Designing a nanobody against Cas8c/Csd1

The target is the CRISPR-associated protein Cas8c/Csd1, subtype I-C/Dvulg, from Lachnospiraceae.

Target sequence, possibly a single domain: MSLNEESRNRDYLYGRLLAMADRIEYRTFDRDEDGKRVTNAKRYMNAFAQHPYQTWKVLEERIQPYLQKLDIKERNSYNKTLDEIYELFDEKEFTNNDRLEGLYLLGYHSQSYELKYRPKKAEEEKE

Starting nanobody, numbered sequentially along the chain: QVQLQESGGGLVQAGGSLRLSCAASGNSISDDIMGWYRQAPGKEREFVAAIDGVGITAYADSVKGRFTISRDNAKNTVYLQMNSLKPEDTAVYYCASIYSDYWGQGTQVTVSS

Folding the sequences together gives this model.
């Protein structure tokens, strides 16, 4: 599923934010913790769908320590993506706390796919 | 850990119906985003439908009005009701715990003309 980087739809953009919060925390898990820990994004998923603005304020605060644990290159990449998402929001739509509709699921899935399966930016030719 | 097992696939004539089931074990899926994906030979795996813990759903445009995703949290199971099937719906269908990134092994759906 391809990420629509131009969408300004509130629900799609909130879905992208949820995926970012999940990934940022997950990336700090040690290999032996995988499958044993639950991210804040997962814990707040239902509240996020029902009250996206208010729940995002909680999630945004909760992910900050995890951002600080990441190396500077990865942290800068996530912060850049978050800023791009924020710039796409209309201000009235960002503060609109009404429950999300189905497009947030598409925003979540496409952003999550991009984060997992995108070729490395620092690419790599090793030789 | 969640384990997902699909069932209900098979061969069906165009215009027919199938109901896929995805039974989860290990952990409850009641608070997860669950989805159905499909992959036809030589194609990328594509999104079909998803449902979240509060019942919000999304569908790919190609299946809207024909497919319905649902969940039964008491049975820890997700369903895909597929109506008005077309040959282009022929694929391996995968159940996924989208949030936890667990996948079933897939079930074949073949729609003959």
């Amino acid at each position: 599923m391809s990420l629509n980087e131009e969408s300004r739809n509130r629900d799609y953009l909130y879905g992208r934010l949820l995926a970012m919060a999940d990934r940022i925390e997950y990336r700090t898990f040690d290999r032996d913790e995988d499958g044993k820990r639950v991210t804040n994004a997962k814990r707040y998923m239902n509240a996020f769908a029902q009250h996206p603005y208010q729940t995002w304020k909680v999630l945004e605060e909760r992910i900050q320590p995890y951002l600080q644990k990441l190396d500077i290159k990865e942290r800068n990449s996530y912060n850049k993506t978050l800023d791009e998402i924020y710039e796409l929001f209309d201000e009235k739509e960002f503060t609109n706390n009404d429950r999300l509709e189905g497009l947030y699921l598409l925003g979540y899935h496409s952003q999550s796919y991009e984060l997992k399966y995108r070729p490395k930016k620092a690419e790599e030719e090793k030789e | 850990q969640v384990q997902l097992q699909e069932s209900g696939g098979g061969l069906v004539q165009a215009g027919g119906s199938l109901r896929l089931s995805c039974a989860a074990s290990g952990n409850s899926i009641s608070d997860d985003i669950m989805g159905w994906y499909r992959q036809a030979p030589g194609k990328e795996r594509e999104f079909v439908a998803a449902i979240d813990g509060v019942g919000i759903t999304a569908y790919a445009d190609s299946v809207k009005g024909r497919f319905t995703i649902s969940r039964d949290n008491a049975k820890n199971t997700v369903y895909l009701q597929m109506n008005s099937l077309k040959p282009e719906d022929t694929a391996v269908y995968y159940c996924a715990s989208i949030y936890s990134d667990y996948w079933g092994q897939g079930t074949q759906v073949t729609v003959s003309s």

All structures and outcomes here are predictions from a model, and none has been checked by experiment.

The first mutant changes isoleucine 33 to aspartate in the binder's CDR1, where the isoleucine rests against the target's Met45, Leu105 and Tyr108. It is a far poorer predicted binder than the starting design. No reliable pose emerges, probably because a charge is costly to bury in this hydrophobic patch.

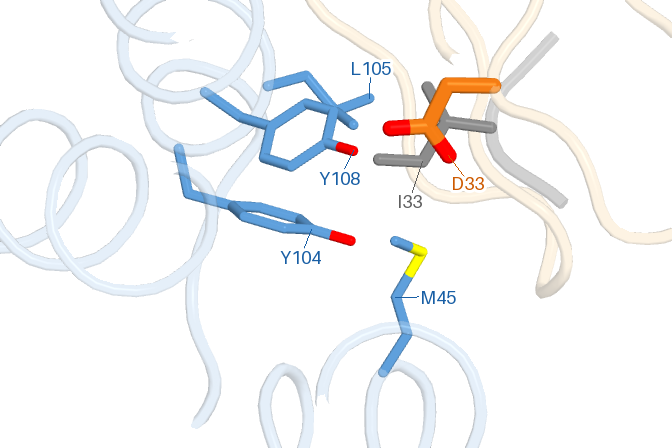
Isoleucine 33 to aspartate near Met45, Leu105 and Tyr108, with the old side chain gray, the new one orange and target residues blue. Dashes in these pictures mark polar contacts in a single prediction; the discussion ignores those that don't recur across predictions.

In CDR3, tyrosine 99 to histidine replaces a ring that lies against the target's Asp22, Lys42, Met45 and Tyr108. Predicted binding is stronger, and this mutant becomes the running best. The histidine hydrogen-bonds to Asp22 and makes a backbone hydrogen bond with Lys116, while the binder's Ile33 and Ala50 gain contact with the target's His109. The smaller ring seems to find a polar partner while letting the surfaces settle together.

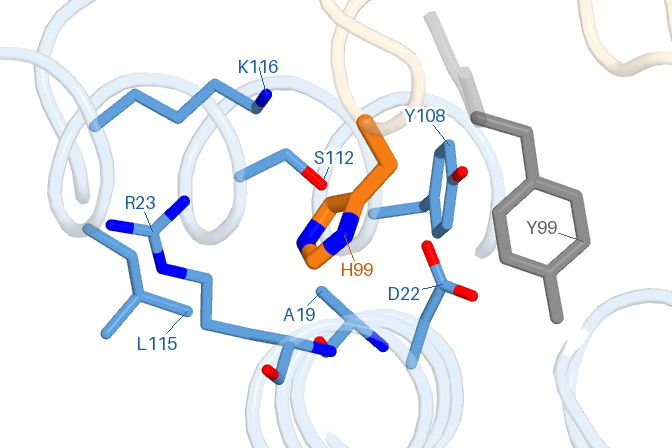
Tyrosine 99 to histidine near the target's Asp22, Tyr108 and Lys116, with the old binder overlaid on the new pose.

Threonine 57 to asparagine alters a CDR2 residue that only grazes the target's Gly102 and Leu105. The swap is predicted to weaken binding and is dropped. Asparagine is equally peripheral, but the binder's Asp32 loses its salt bridge to Lys42, and Phe47 and Ala50 come away from His109. The local contacts do not explain these shifts.

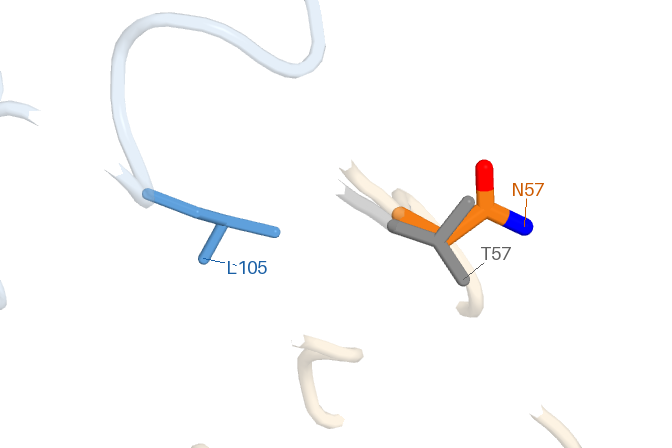
Threonine 57 to asparagine beside the target's Leu105.

Asparagine 27 to tyrosine puts a large ring in CDR1, where the asparagine brushes the target's Gly35. This mutant is predicted to bind worse, so Asn27 stays. The tyrosine merely skims Lys42. Although the binder's Asp101 gains a salt bridge to Lys116, Ile33 and Ala50 lose His109, and Trp103 loses a hydrogen bond to Tyr117, which may together outweigh the gain.

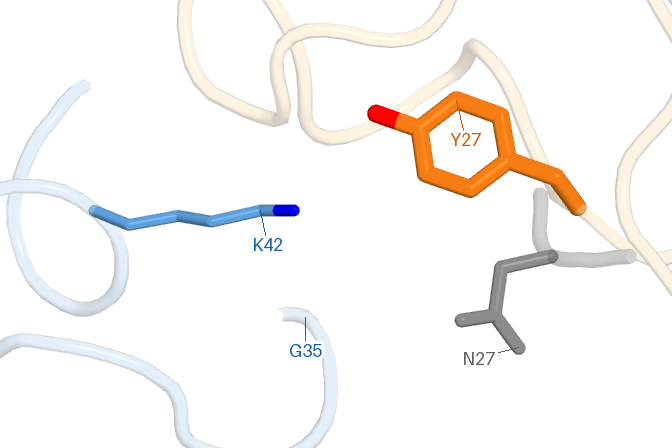
Asparagine 27 to tyrosine with the target's Gly35 and Lys42.

Valine 54 to leucine lengthens a CDR2 side chain that sits on the target's Asn46. The result is a better predicted binder and the new running best. Leucine keeps Asn46 and also reaches Gln50, so the extra carbon probably helps by covering more of this helix. Even polar residues offer surface for such packing.

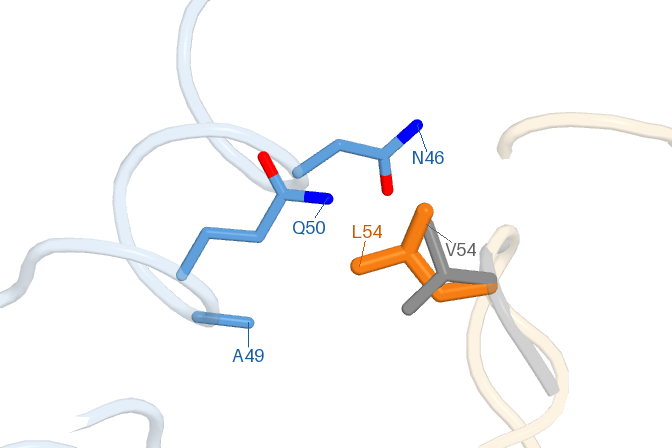
Valine 54 to leucine by the target's Asn46, Ala49 and Gln50.

Isoleucine 33 to arginine revisits the binder residue that now touches the target's Met45, Leu105, Tyr108 and His109. The predicted effect is strongly negative, and the isoleucine is retained. As with aspartate, the model finds no convincing pose. Charges of both signs fare badly, which suggests that the site needs a nonpolar occupant.

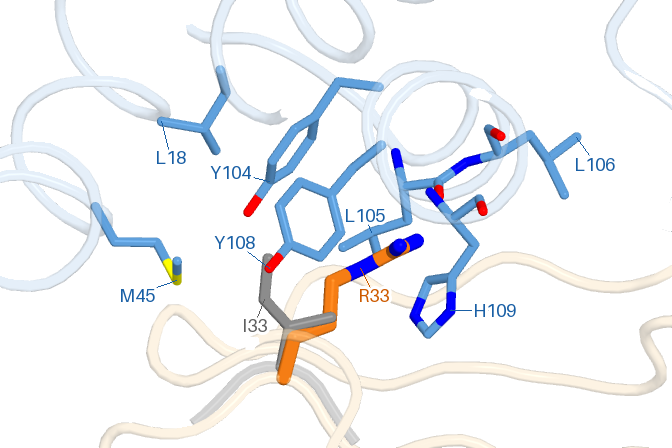
Isoleucine 33 to arginine, overlaid on the earlier pose among the target's Met45, Leu105, Tyr108 and His109.

At the end of CDR3, tyrosine 102 to arginine exchanges a ring that leans on the target's loop residue Gly35. Predicted binding is much weaker, and the swap is discarded. Arginine finds no lasting partner, and the binder loses the Asp32 salt bridge along with packing by Tyr37 and Ile56. The tyrosine may help set the binding orientation, since its one contact hardly accounts for so large a change.

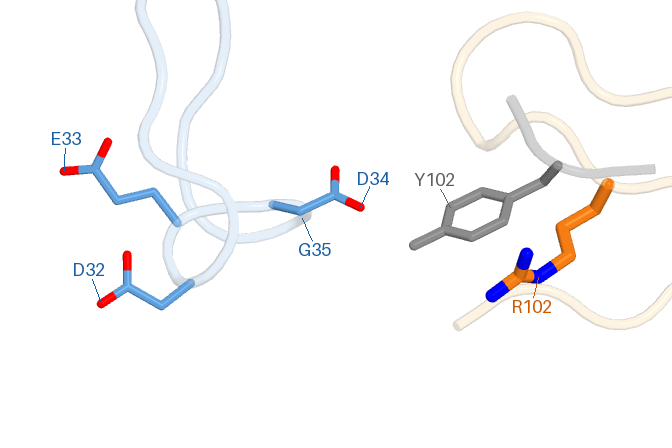
Tyrosine 102 to arginine next to the target's loop from Asp32 to Gly35.

Histidine 99 to aspartate changes the CDR3 residue now hydrogen-bonded to the target's Asp22 and, through the backbone, Lys116, and also touching Thr39 and Lys42. This mutant is predicted to bind far worse, so histidine remains. Of those contacts, aspartate keeps only Lys42, and packing on His109 and Tyr113 thins elsewhere. A likely cause is that a carboxylate repels Asp22, whereas histidine can donate a hydrogen bond to it.

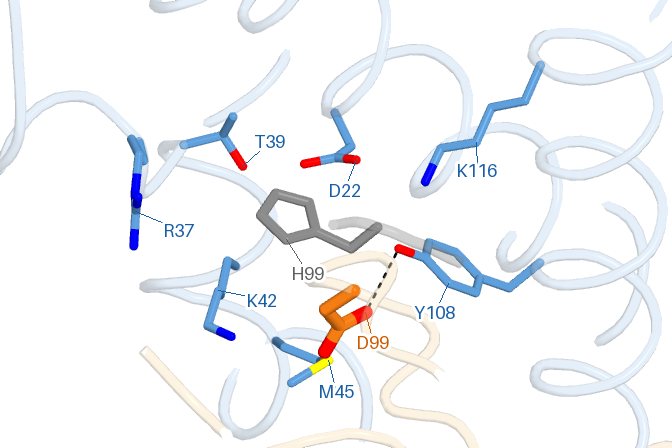
Histidine 99 to aspartate with the target's Asp22, Thr39, Lys42 and Lys116.

In CDR2, aspartate 52 to isoleucine replaces a side chain that both touches and hydrogen-bonds to the target's Tyr104. The swap is predicted to weaken binding severely and is not kept. The complex has no trustworthy pose. Isoleucine cannot accept a hydrogen bond, and its branched shape may also fit the loop poorly.

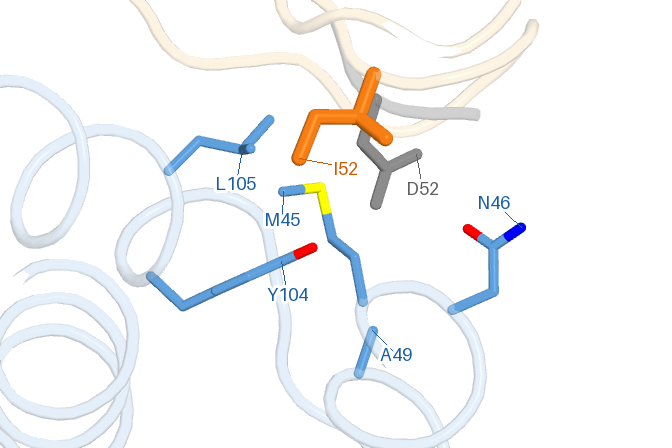
Aspartate 52 to isoleucine near the target's Tyr104 and Leu105.

Isoleucine 56 to asparagine makes the reverse kind of change in the same loop, at a residue lying on the target's Tyr104 and Leu105. The predicted effect is positive, and the mutant takes over as the running best. Asparagine only lightly touches those two and the target's loop from Arg99 to Glu101. Elsewhere the binder's Asp31 gains a hydrogen bond to Asn46, Ile98 meets His109 and His99 meets Met45, though Ala58 leaves Gly102. The benefit therefore looks indirect, perhaps a small reseating of the nanobody.

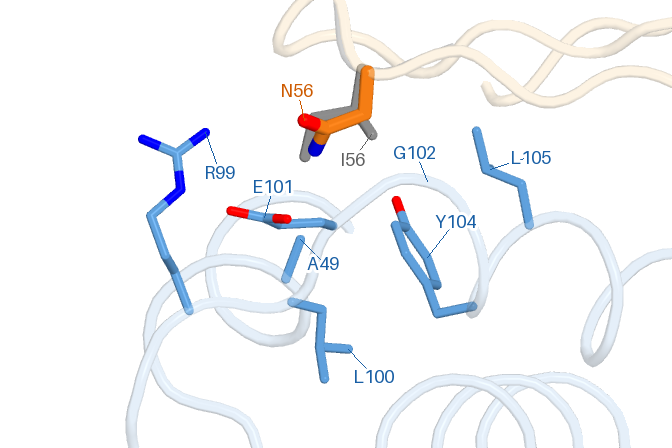
Isoleucine 56 to asparagine alongside the target's Arg99, Leu100, Glu101, Tyr104 and Leu105.

Serine 100 to aspartate adds a charge in CDR3, where the serine has only glancing contact with the target's Tyr26 and Lys116. Predicted binding is essentially unchanged, and the running best stands. Aspartate forms a salt bridge with Lys42, but the binder's Asp31 loses its hydrogen bond and Ile98 loses Ser112. The gain and losses may simply cancel.

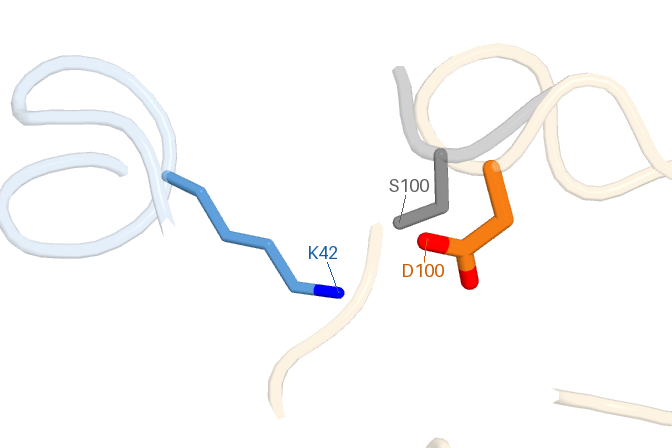
Serine 100 to aspartate with the target's Lys42.

Alanine 50 to glutamate enlarges a CDR2 residue tucked against the target's Leu105 and His109. It gives a much poorer predicted binder and is set aside. Glutamate hydrogen-bonds to His109, but the binder's Tyr37 loses its own bond to that histidine and Ile33 loses contact with it. The long, charged side chain appears to displace better interactions, and a new salt bridge from Asp101 to Lys116 does not compensate.

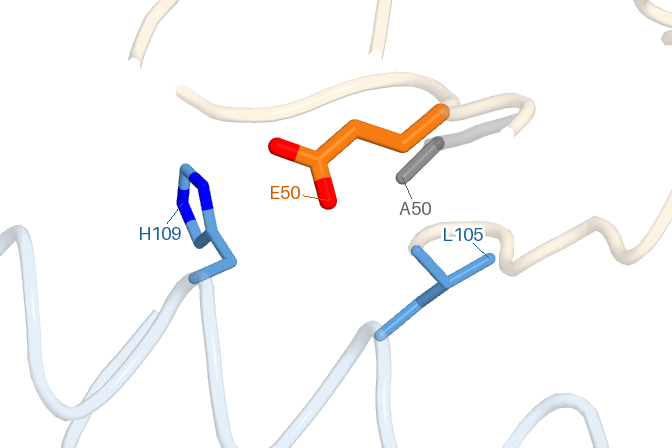
Alanine 50 to glutamate against the target's Leu105 and His109.

Serine 100 to glutamine returns to the binder residue on the fringe of the target's Tyr26 and Lys116. The predicted effect is neutral, so serine stays. Glutamine brushes the same residues plus Lys42 without engaging any firmly. Taken with the aspartate mutant, this suggests a tolerant edge position.

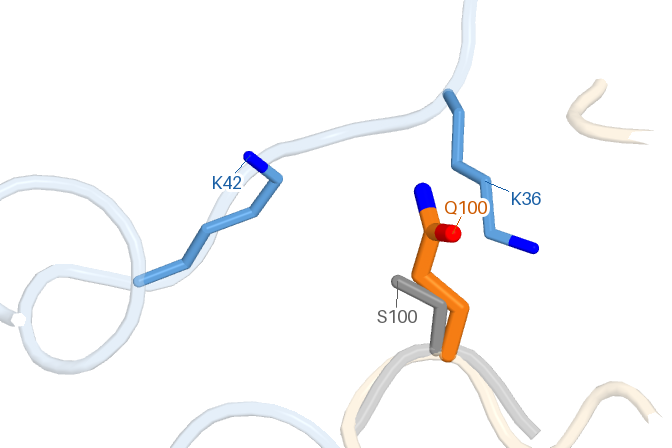
Serine 100 to glutamine near the target's Lys36 and Lys42.

Glycine 35 to aspartate adds a side chain in the binder's CDR1, just within reach of the target's His109. This mutant is predicted to bind worse and is left behind. Aspartate packs against His109 and hydrogen-bonds to it, while the binder's Ile98 loses Ser112. Burying a carboxylate in so confined a space may cost more than the bond returns.

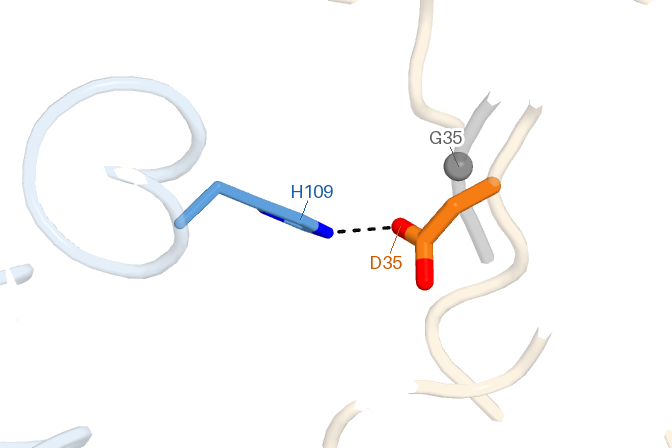
Glycine 35 to aspartate beside the target's His109.

Leucine 54 to alanine trims the CDR2 side chain that spans the target's Asn46 and Gln50. Predicted binding is far weaker, so leucine is kept. Alanine scarcely reaches Gln50 and no longer covers Asn46, and the binder's His99 slips off Met45. Alanine, valine and leucine together suggest that this position rewards reach.

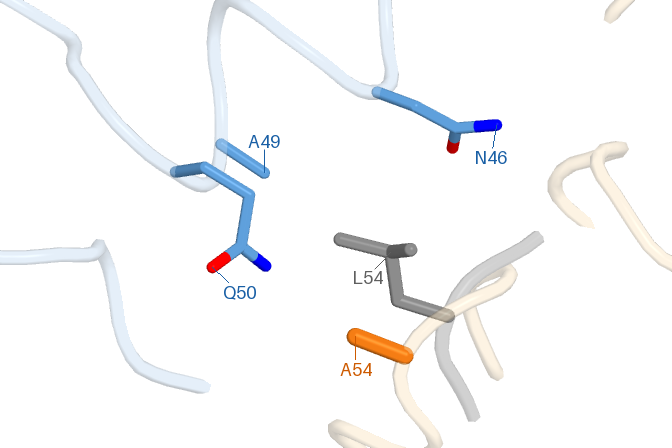
Leucine 54 to alanine with the target's Asn46, Ala49 and Gln50.

Alanine 50 to methionine places a longer, uncharged side chain at the binder's contact with the target's Leu105 and His109. The swap is predicted to weaken binding and is not adopted. Methionine keeps both contacts, and the binder's Asp31, Leu54 and Asn56 pick up new ones, but Ile33 loses Tyr108 and His109 and the Asp32 salt bridge breaks. As with glutamate, bulk here probably pushes Ile33 out of place.

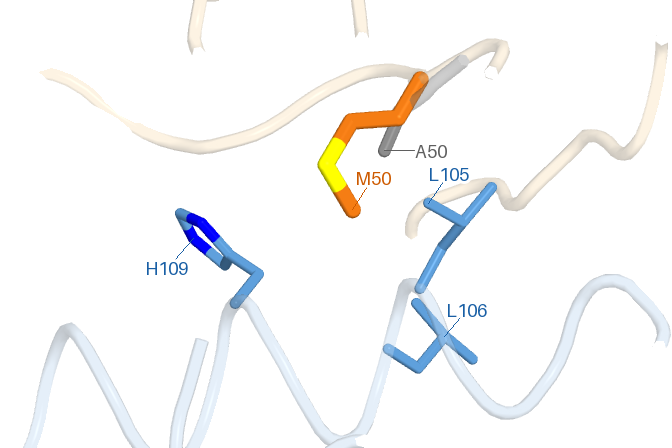
Alanine 50 to methionine by the target's Leu105, Leu106 and His109.

The best design overall carries three swaps: tyrosine 99 to histidine, valine 54 to leucine and isoleucine 56 to asparagine. It is a far better predicted binder than the starting nanobody, and its interface is modelled with confidence.

Final sequence: QVQLQESGGGLVQAGGSLRLSCAASGNSISDDIMGWYRQAPGKEREFVAAIDGLGNTAYADSVKGRFTISRDNAKNTVYLQMNSLKPEDTAVYYCASIHSDYWGQGTQVTVSS

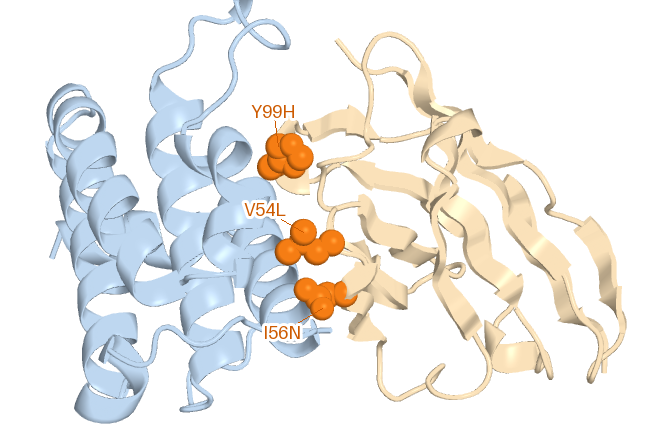
The final complex, with the target pale blue, the binder pale orange and the side chains that differ from the start as orange spheres.

For this target, the predictions favor a close fit along the helix running from Tyr104 to Tyr117. The binder needs a hydrophobic Ile33 against Met45, Leu105, Tyr108 and His109, small residues at 35 and 50 to leave room for His109, and a hydrogen-bond acceptor such as Asp52 for Tyr104. Its Tyr37, Phe47, Ile98 and Trp103 also line this helix in the model, though none was varied.

Around that core, the predictions favor the binder's His99 near the target's Asp22, Leu54 across Asn46 and Gln50, a polar Asn56, and retention of Asn27, Thr57 and Tyr102. Position 100 accepts several polar side chains. They argue against charge at 33, acids at 35, 50 or 99, bulk at 50, a hydrophobic replacement at 52 and a short side chain at 54. An added hydrogen bond or salt bridge is not enough to improve predicted binding when it comes at the expense of the existing fit.